An exposed helix that mixes glutamates and an arginine with leucines and a tyrosine poses an awkward problem: a binder has to cover the nonpolar side chains while satisfying the charges between them. That helix and its neighbouring loops formed most of the site on this target, an archaeal protein adenylyltransferase.

Target sequence: MGRNGIEEIKEFQKRVNEEFNPEVFILFGSRARGDYLKESDYDFIIVSRKFEGIHFLERIYRVLELWDYDWDVDILPYTPEEFSVKKDQIGIVNEAVKQGIVLEESI

Starting antibody Fv: VH: QVQLVQSGAEVKKPGASVKVSCKAFGYTSTSSTSHWVRQAPGQGLEWVGWINLRKGLTNYAQKFQGRVTMTRDTSISTAYMELSRLRSDDTAVYYCARHDKSLSPSLAFAYWGQGTMVTVSS VL: DIQMTQSPSSVSASVGDRVTIACRASQSISNRLNWYQQRPGKAPQLLIYAASSLASGVPSRFSGSGSGTDFTLTINSLQPEDFATYYCQQSQNSPYTFGGGTKLEIK

Structure prediction before any mutation:
């Protein structure tokens, strides 16, 4: 187990890809910036067509069930349509797109 | 191995509240989400809601919105379900349940508590 | 909400018989269909998950099939311990609804 969570993120990404086949997968927050503490949360945006017809809290639940590590995690699970709107609004999603680490390319 | 142990039976009057606990024991590959399911005497199973013990997030069946509150105490691995403004038709056995993460992505309830009988009578 | 319709509501059968129980969802649930066995006075126990996968310790005389909206639980060569109530449940989306149950009684 890596103290910085690299292997855990790779395993999580594999599980998310298998279940949701996301179009966008972004790590953001302190773990993306590099200013995290040992116990800092992980923060992700996950964009998938498979979230269509699923309520937002249920999407969070589904993704959380793929995370079984000791760090806390925050999930922003969007459909592509929802994401296209959110990424252009002032707020956390817009900042995450600008400053986060895109994981979708490592499929 | 996982064991879910619930608090004991309760007898309540209409209008009161009841709080049922569910403590997890043992090595677990279970998720951090606790589900609640009830069964009125002679009736089928009815899903009440879930609470994620890690985040405290909750989701309740519409029928229970405004009357159910789920909480947790992660220091003792315990989930709680409180049902308020009790009616006679809330008389049921209340179960906690969890799925096993090794069965992912299935959200099947692999582990069940023994049940807590809540009787609401005047 | 996704409604689960289970049939029949009861079955009378003899030891050694083959029994099938049907479960229909009001909309597609893919393979997110679970089966539980409940003996009188006991909590339900997981029997089958993901439509067709047997839970640990479940005898091979139990089998599940189906996908989408139509699902079947089959019990081959009934044993005395199989006389119980059986419930299907969808885990595609909240509320995680159950079928009405099928009580299997000895003839």
């Amino acid at each position: 187990m890596g103290r910085n969570g690299i292997e855990e993120i790779k395993e999580f990404q594999k599980r998310v890809n298998e279940e949701f086949n996301p179009e966008v997968f972004i790590l953001f927050g302190s773990r993306a910036r590099g200013d995290y503490l040992k116990e800092s949360d992980y923060d992700f945006i996950i964009v998938s067509r498979k979230f269509e017809g699923i309520h937002f809290l249920e999407r969070i639940y589904r993704v959380l069930e793929l995370w079984d590590y000791d760090w806390d995690v925050d999930i922003l699970p969007y459909t592509p349509e929802e994401f296209s709107v959110k990424k252009d609004q002032i707020g956390i999603v817009n900042e995450a797109v600008k400053q986060g680490i895109v994981l979708e390319e490592s499929i | 191995q996982v064991q879910l142990v619930q608090s004991g039976a309760e007898v309540k009057k209409p209008g009161a509240s009841v709080k049922v606990s569910c403590k997890a024991f043992g090595y677990t590959s279970t998720s951090s989400t606790s589900h609640w399911v009830r069964q009125a005497p002679g009736q089928g199973l009815e899903w009440v809601g879930w609470i994620n013990l890690r985040k405290g997030l909750t989701n309740y069946a519409q029928k229970f919105q405004g009357r159910v509150t789920m909480t947790r105490d992660t220091s003792i691995s315990t989930a709680y379900m409180e049902l308020s403004r009790l009616r006679s038709d809330d008389t049921a056995v209340y179960y906690c349940a969890r799925h096993d993460k090794s069965l992912s992505p299935s959200l099947a309830f692999a582990y069940w508590g023994q049940g807590t009988m809540v009787t609401v009578s005047s | 909400d996704i409604q689960m319709t289970q049939s029949p509501s009861s079955v009378s059968a003899s030891v050694g018989d083959r029994v099938t129980i049907a479960c229909r969802a009001s909309q597609s649930i893919s393979n997110r269909l679970n089966w539980y066995q409940q003996r009188p006075g006991k909590a339900p126990q997981l029997l089958i998950y993901a439509a067709s996968s047997l839970a640990s310790g479940v005898p091979s005389r139990f089998s599940g099939s189906g996908s989408g909206t139509d699902f079947t639980l089959t019990i081959n060569s009934l044993q005395p311990e199989d006389f119980a109530t059986y419930y299907c449940q969808q885990s595609q989306n909240s509320p995680y609804t159950f079928g009405g149950g099928t009580k299997l009684e000895i003839k």

Structures and mutational effects alike came from computer prediction, and nothing was measured. Residues are numbered sequentially along each chain.

The first design, with heavy-chain asparagine 52 to valine, heavy-chain proline 105 to tyrosine and light-chain asparagine 93 to aspartate, was dropped for weaker predicted binding than the start. Pro105 had rested against target Glu19, and Asn93 had hydrogen-bonded to the backbone of target Gly53. No reliable pose emerged to explain the loss.

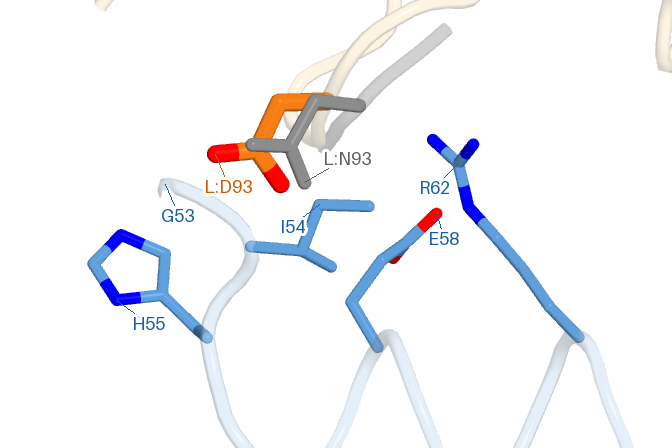
Light-chain asparagine 93 (gray) to aspartate (orange), with target Gly53, Ile54 and His55 in blue. Only one of the repeated predictions is pictured each time, with dashes for its possible hydrogen bonds; some don't hold up in repeat predictions, and the text doesn't count them.

Carrying heavy-chain asparagine 52 to tryptophan, lysine 55 to leucine and lysine 101 to tyrosine, the binder was predicted to bind far more weakly than the running best. Leucine could not keep Lys55's salt bridge to target Asp74, but the pose was too uncertain to single out a cause.

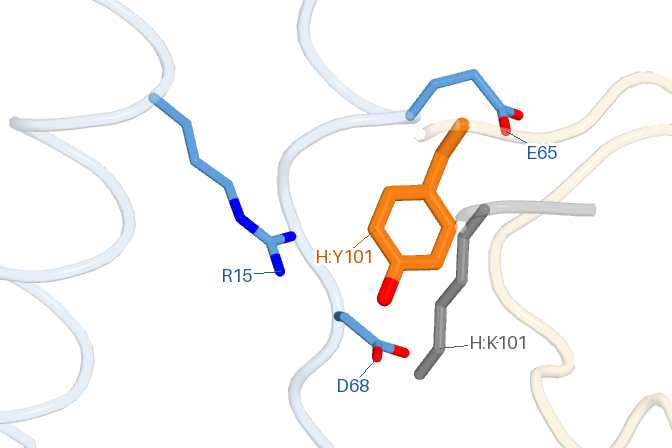
Heavy-chain lysine 101 to tyrosine, with target Arg15, Glu65 and Asp68.

For heavy-chain leucine 107 to tyrosine, in CDR-H3, the prediction was better, and the mutation was carried forward. The ring kept leucine's packing against target Tyr61 and Arg62 and added a hydrogen bond to target Glu19. An aromatic side chain with a polar tip apparently suited this mixed surface.

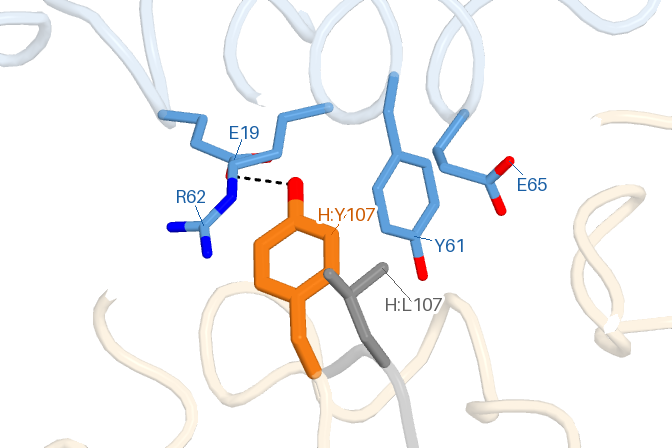
Heavy-chain leucine 107 to tyrosine, with target Glu19, Tyr61 and Arg62.

The design with heavy-chain arginine 54 to lysine, heavy-chain leucine 57 to glycine and light-chain tyrosine 96 to phenylalanine was dropped, its modelled binding worse. Lys54 still reached the backbone of target Tyr69, and position 57 remained peripheral. Phe96 lost hydrogen bonds to target Glu58 and Arg62, a plausible cause that was never isolated.

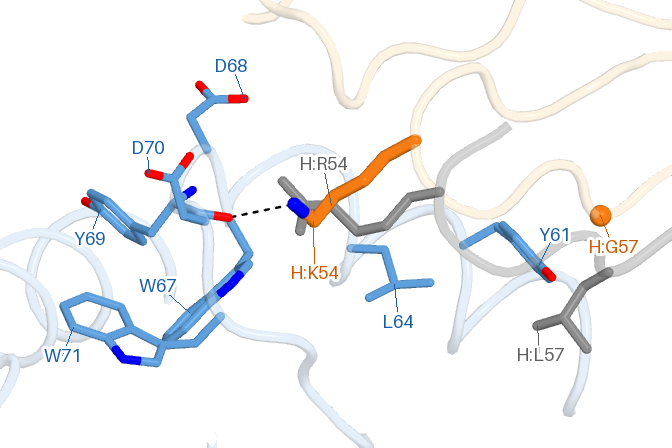
Heavy-chain arginine 54 to lysine and leucine 57 to glycine, with target Tyr61, Leu64 and Tyr69.

With heavy-chain arginine 54 to lysine, lysine 55 to phenylalanine and histidine 99 to arginine, the binder formed a stronger predicted interaction and became the running best. Phe55, in CDR-H2, exchanged polar contacts for broader packing across target Leu64, Trp67 and Val73. Arg99 gave up histidine's contacts with target Tyr61 but formed a salt bridge with target Glu65, while Lys54 kept its backbone bond. Either the nonpolar cover or the charge pairing could have helped.

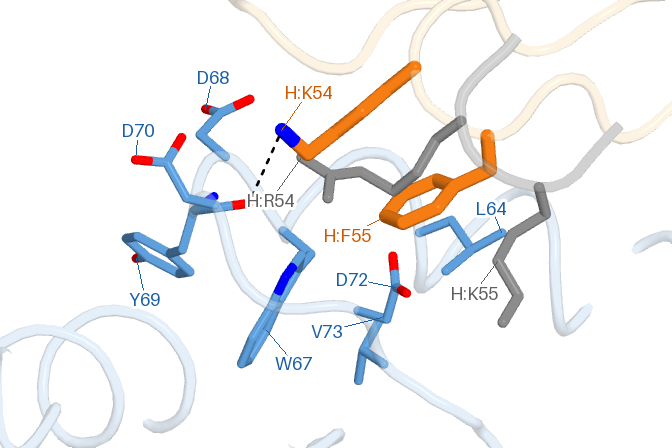
Heavy-chain lysine 55 to phenylalanine and arginine 54 to lysine, with target Leu64, Trp67, Tyr69 and Val73.

Light-chain arginine 32 to lysine made essentially no predicted difference and was not kept. By then this CDR-L1 arginine only grazed target Lys50, and lysine found no lasting partner.

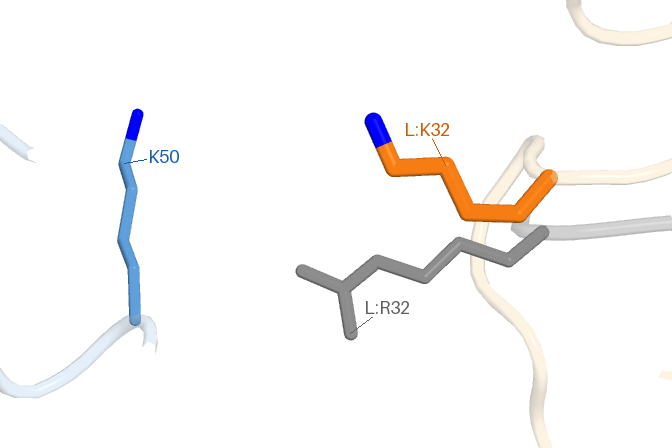
Light-chain arginine 32 to lysine, with target Lys50.

The design with light-chain serine 91 to aspartate and glutamine 92 to phenylalanine was a keeper, predicted to bind better. Both CDR-L3 positions still held target Arg62 through their backbones. Phe92 lay against target Gly53, replacing glutamine's hydrogen bonds to that loop. Asp91 may have complemented the arginine's charge, although no salt bridge appeared.

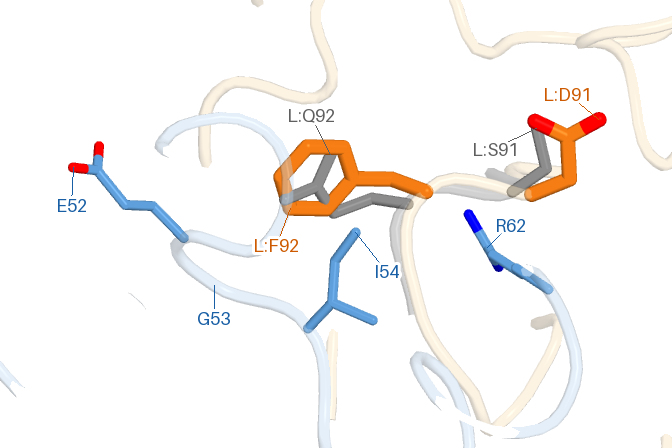
Light-chain glutamine 92 to phenylalanine and serine 91 to aspartate, with target Glu52, Gly53 and Arg62.

Carrying heavy-chain serine 32 to histidine, heavy-chain threonine 33 to glycine and light-chain alanine 55 to glutamine, the binder had a far weaker computed interaction. His32 gained bonds to target Glu65, Trp67 and Asp68, and Gln55 stayed off the interface. However, heavy-chain positions 33 and 35 both let go of target Tyr61, which probably outweighed the gains.

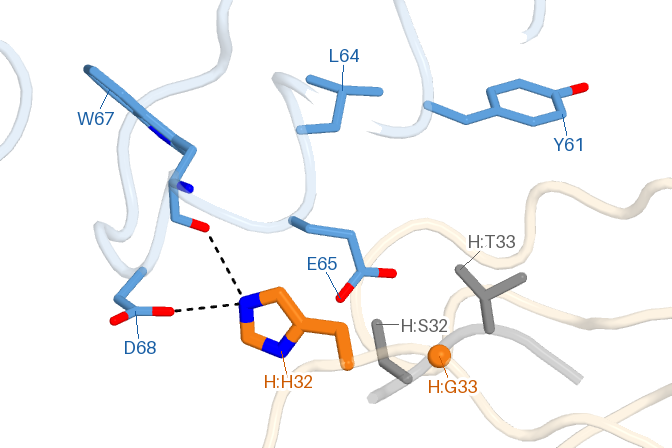
Heavy-chain serine 32 to histidine and threonine 33 to glycine, with target Tyr61, Glu65 and Asp68.

For heavy-chain threonine 33 to glycine, heavy-chain lysine 101 to arginine and light-chain aspartate 91 to serine, the prediction was worse. Target Tyr61 lost the same contacts. Arg101 kept the salt bridge to target Asp68 but approached the like-charged target Arg15, while Ser91 preserved its backbone bond.

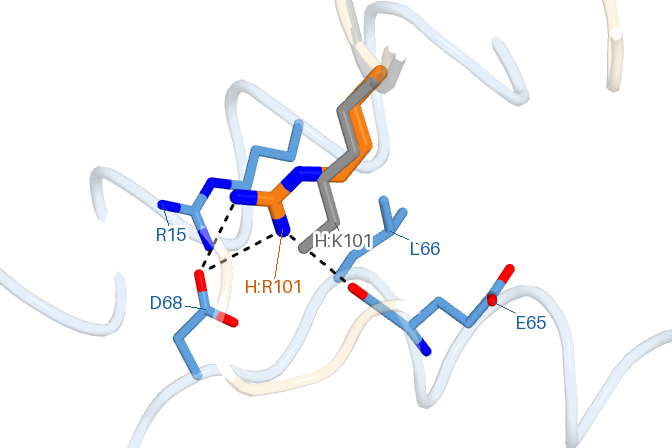
Heavy-chain lysine 101 to arginine, with target Arg15, Glu65 and Asp68, the old binder overlaid on the new pose.

The design with heavy-chain threonine 33 to glycine, heavy-chain asparagine 52 to leucine and light-chain aspartate 91 to serine brought no clear predicted gain or loss and was set aside. Where Asn52 had hardly met the target, Leu52 packed against its Tyr61 and Leu64, perhaps making up for the missing threonine.

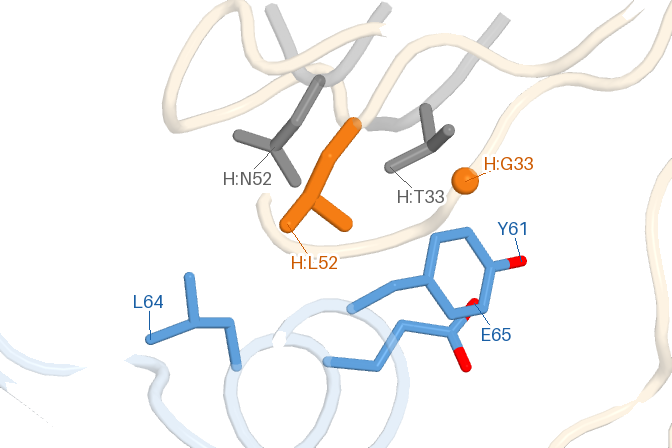
Heavy-chain threonine 33 to glycine and asparagine 52 to leucine, with target Tyr61, Leu64 and Glu65.

With light-chain serine 94 to histidine, the modelled interaction was far weaker than that of the running best. Histidine still bonded to target Glu58, but the backbone bond to target His55 disappeared, as did the bond from heavy-chain Asn59 to that glutamate. The ring was probably too bulky for this polar network.

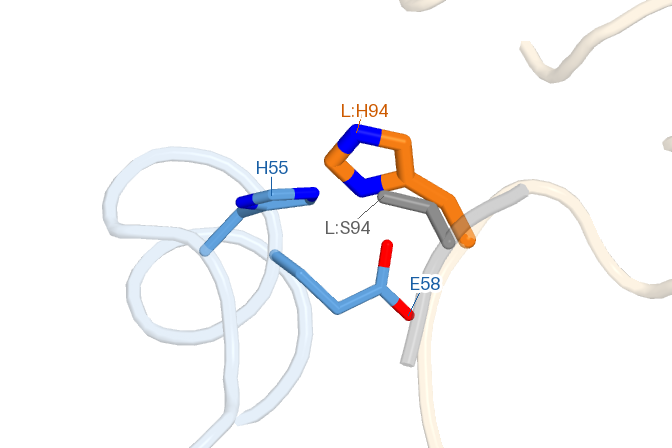
Light-chain serine 94 to histidine, with target His55 and Glu58.

For heavy-chain serine 29 to phenylalanine and lysine 101 to arginine, the computed verdict was far worse. Position 29 had no stable target contact before or after. Arg101 again neared target Arg15, and heavy-chain Ser31 and Asn59 lost bonds to target Glu65 and Glu58, respectively. Repulsion may have contributed, but the contacts did not clearly explain so large a loss.

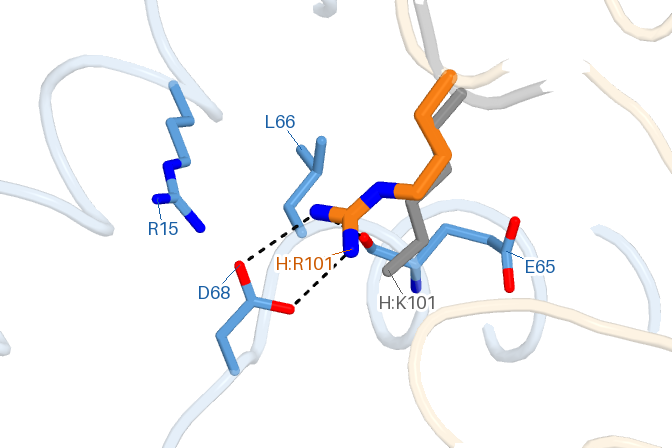
Heavy-chain lysine 101 to arginine, with target Arg15, Glu65 and Asp68.

The design with heavy-chain threonine 33 to arginine and tyrosine 107 to aspartate was dropped, predicted to bind far worse. Arg33 formed salt bridges with target Glu58 and Glu65 but sat near target Arg62; Asp107 paired with that arginine but sat near both glutamates. Each new attraction thus came with a likely repulsion, and both positions stopped packing against target Tyr61.

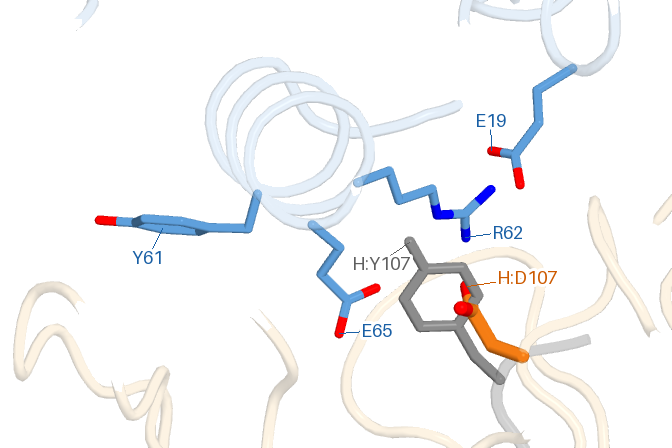
Heavy-chain tyrosine 107 to aspartate, with target Tyr61, Arg62 and Glu65.

Carrying heavy-chain serine 32 to histidine, threonine 33 to glycine and lysine 101 to arginine, the binder was expected to bind more weakly. His32 only brushed target Glu65. Heavy-chain Leu57 and Asn59 picked up contact with target Tyr61, apparently without making good its loss of Thr33 and His35 from the same chain.

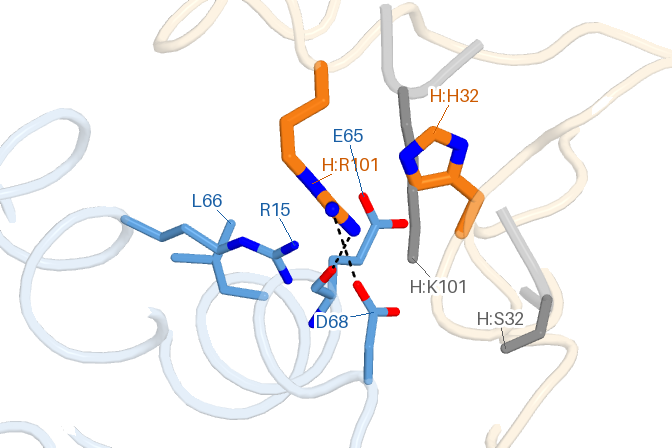
Heavy-chain lysine 101 to arginine and serine 32 to histidine, with target Arg15, Glu65 and Asp68.

For heavy-chain threonine 33 to glycine and lysine 101 to arginine, the prediction was worse. Arg101 added packing against target Leu66 while remaining near target Arg15, and target Tyr61 again lost its CDR-H1 partners.

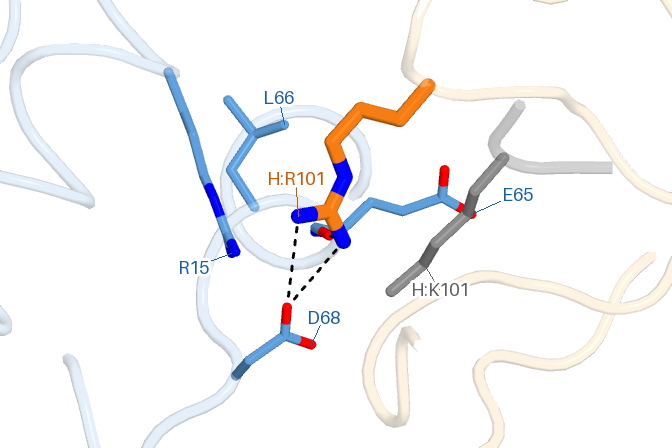
Heavy-chain lysine 101 to arginine, with target Arg15, Leu66 and Asp68.

The design with heavy-chain threonine 33 to glycine alone was dropped for far worse predicted binding. Glycine made a backbone bond to target Glu65, but threonine's packing against target Tyr61 vanished, along with the hold of heavy-chain His35 on that ring. This isolated the cost and suggested that threonine helped seat the tyrosine.

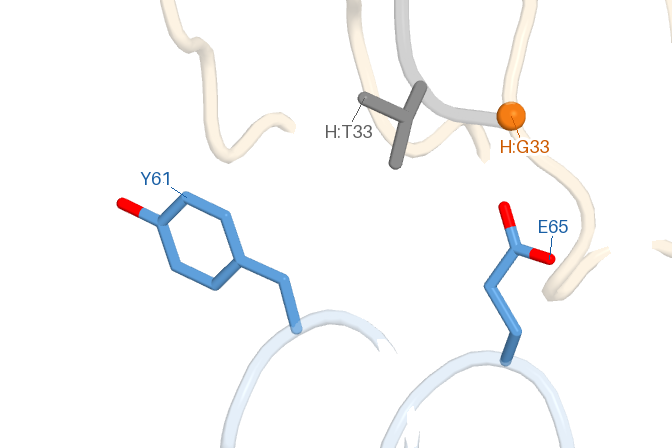
Heavy-chain threonine 33 to glycine, with target Tyr61 and Glu65.

With heavy-chain histidine 35 to isoleucine and light-chain phenylalanine 92 to valine, the modelled interaction was far weaker. Ile35 neither bonded to nor packed against target Tyr61, and Val92 kept its backbone bond but no longer covered target Gly53. Either missing ring could have mattered.

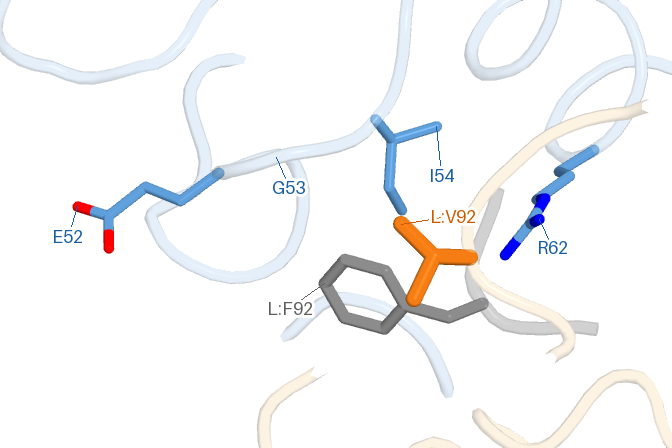
Light-chain phenylalanine 92 to valine, with target Gly53 and Arg62.

The best design overall carried heavy-chain Lys54, Phe55, Arg99 and Tyr107 with light-chain Asp91 and Phe92. It was predicted to bind far better than the start, with a confidently modelled interface.

Final sequence: VH: QVQLVQSGAEVKKPGASVKVSCKAFGYTSTSSTSHWVRQAPGQGLEWVGWINLKFGLTNYAQKFQGRVTMTRDTSISTAYMELSRLRSDDTAVYYCARRDKSLSPSYAFAYWGQGTMVTVSS VL: DIQMTQSPSSVSASVGDRVTIACRASQSISNRLNWYQQRPGKAPQLLIYAASSLASGVPSRFSGSGSGTDFTLTINSLQPEDFATYYCQQDFNSPYTFGGGTKLEIK

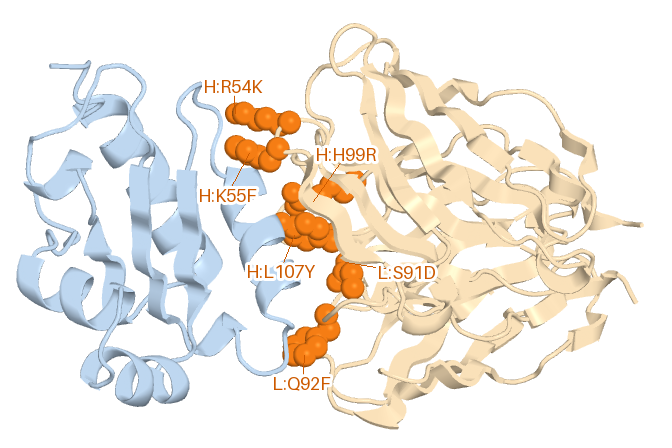
The final complex, with the target pale blue, the binder pale orange and the mutated side chains as orange spheres.

The predictions favored enclosing target Tyr61 with heavy-chain Thr33, His35, Trp50 and Tyr107. Around that core, they favored an aromatic at heavy-chain 55 over target Leu64 and Val73 together with heavy-chain Arg99 opposite target Glu65, though these arrived jointly. Heavy-chain Lys101 paired with target Asp68; arginine there, never tested alone, appeared only in poorer designs. On the light chain, the preferred set was Asp91 with Phe92 beside target Arg62 and Gly53, a small serine at 94, and a tyrosine at 96 bonding to target Glu58 and Arg62. The predictions disfavored uncovering target Tyr61 without compensating packing, adding bulk at light-chain 94, and introducing salt bridges that also brought like charges together.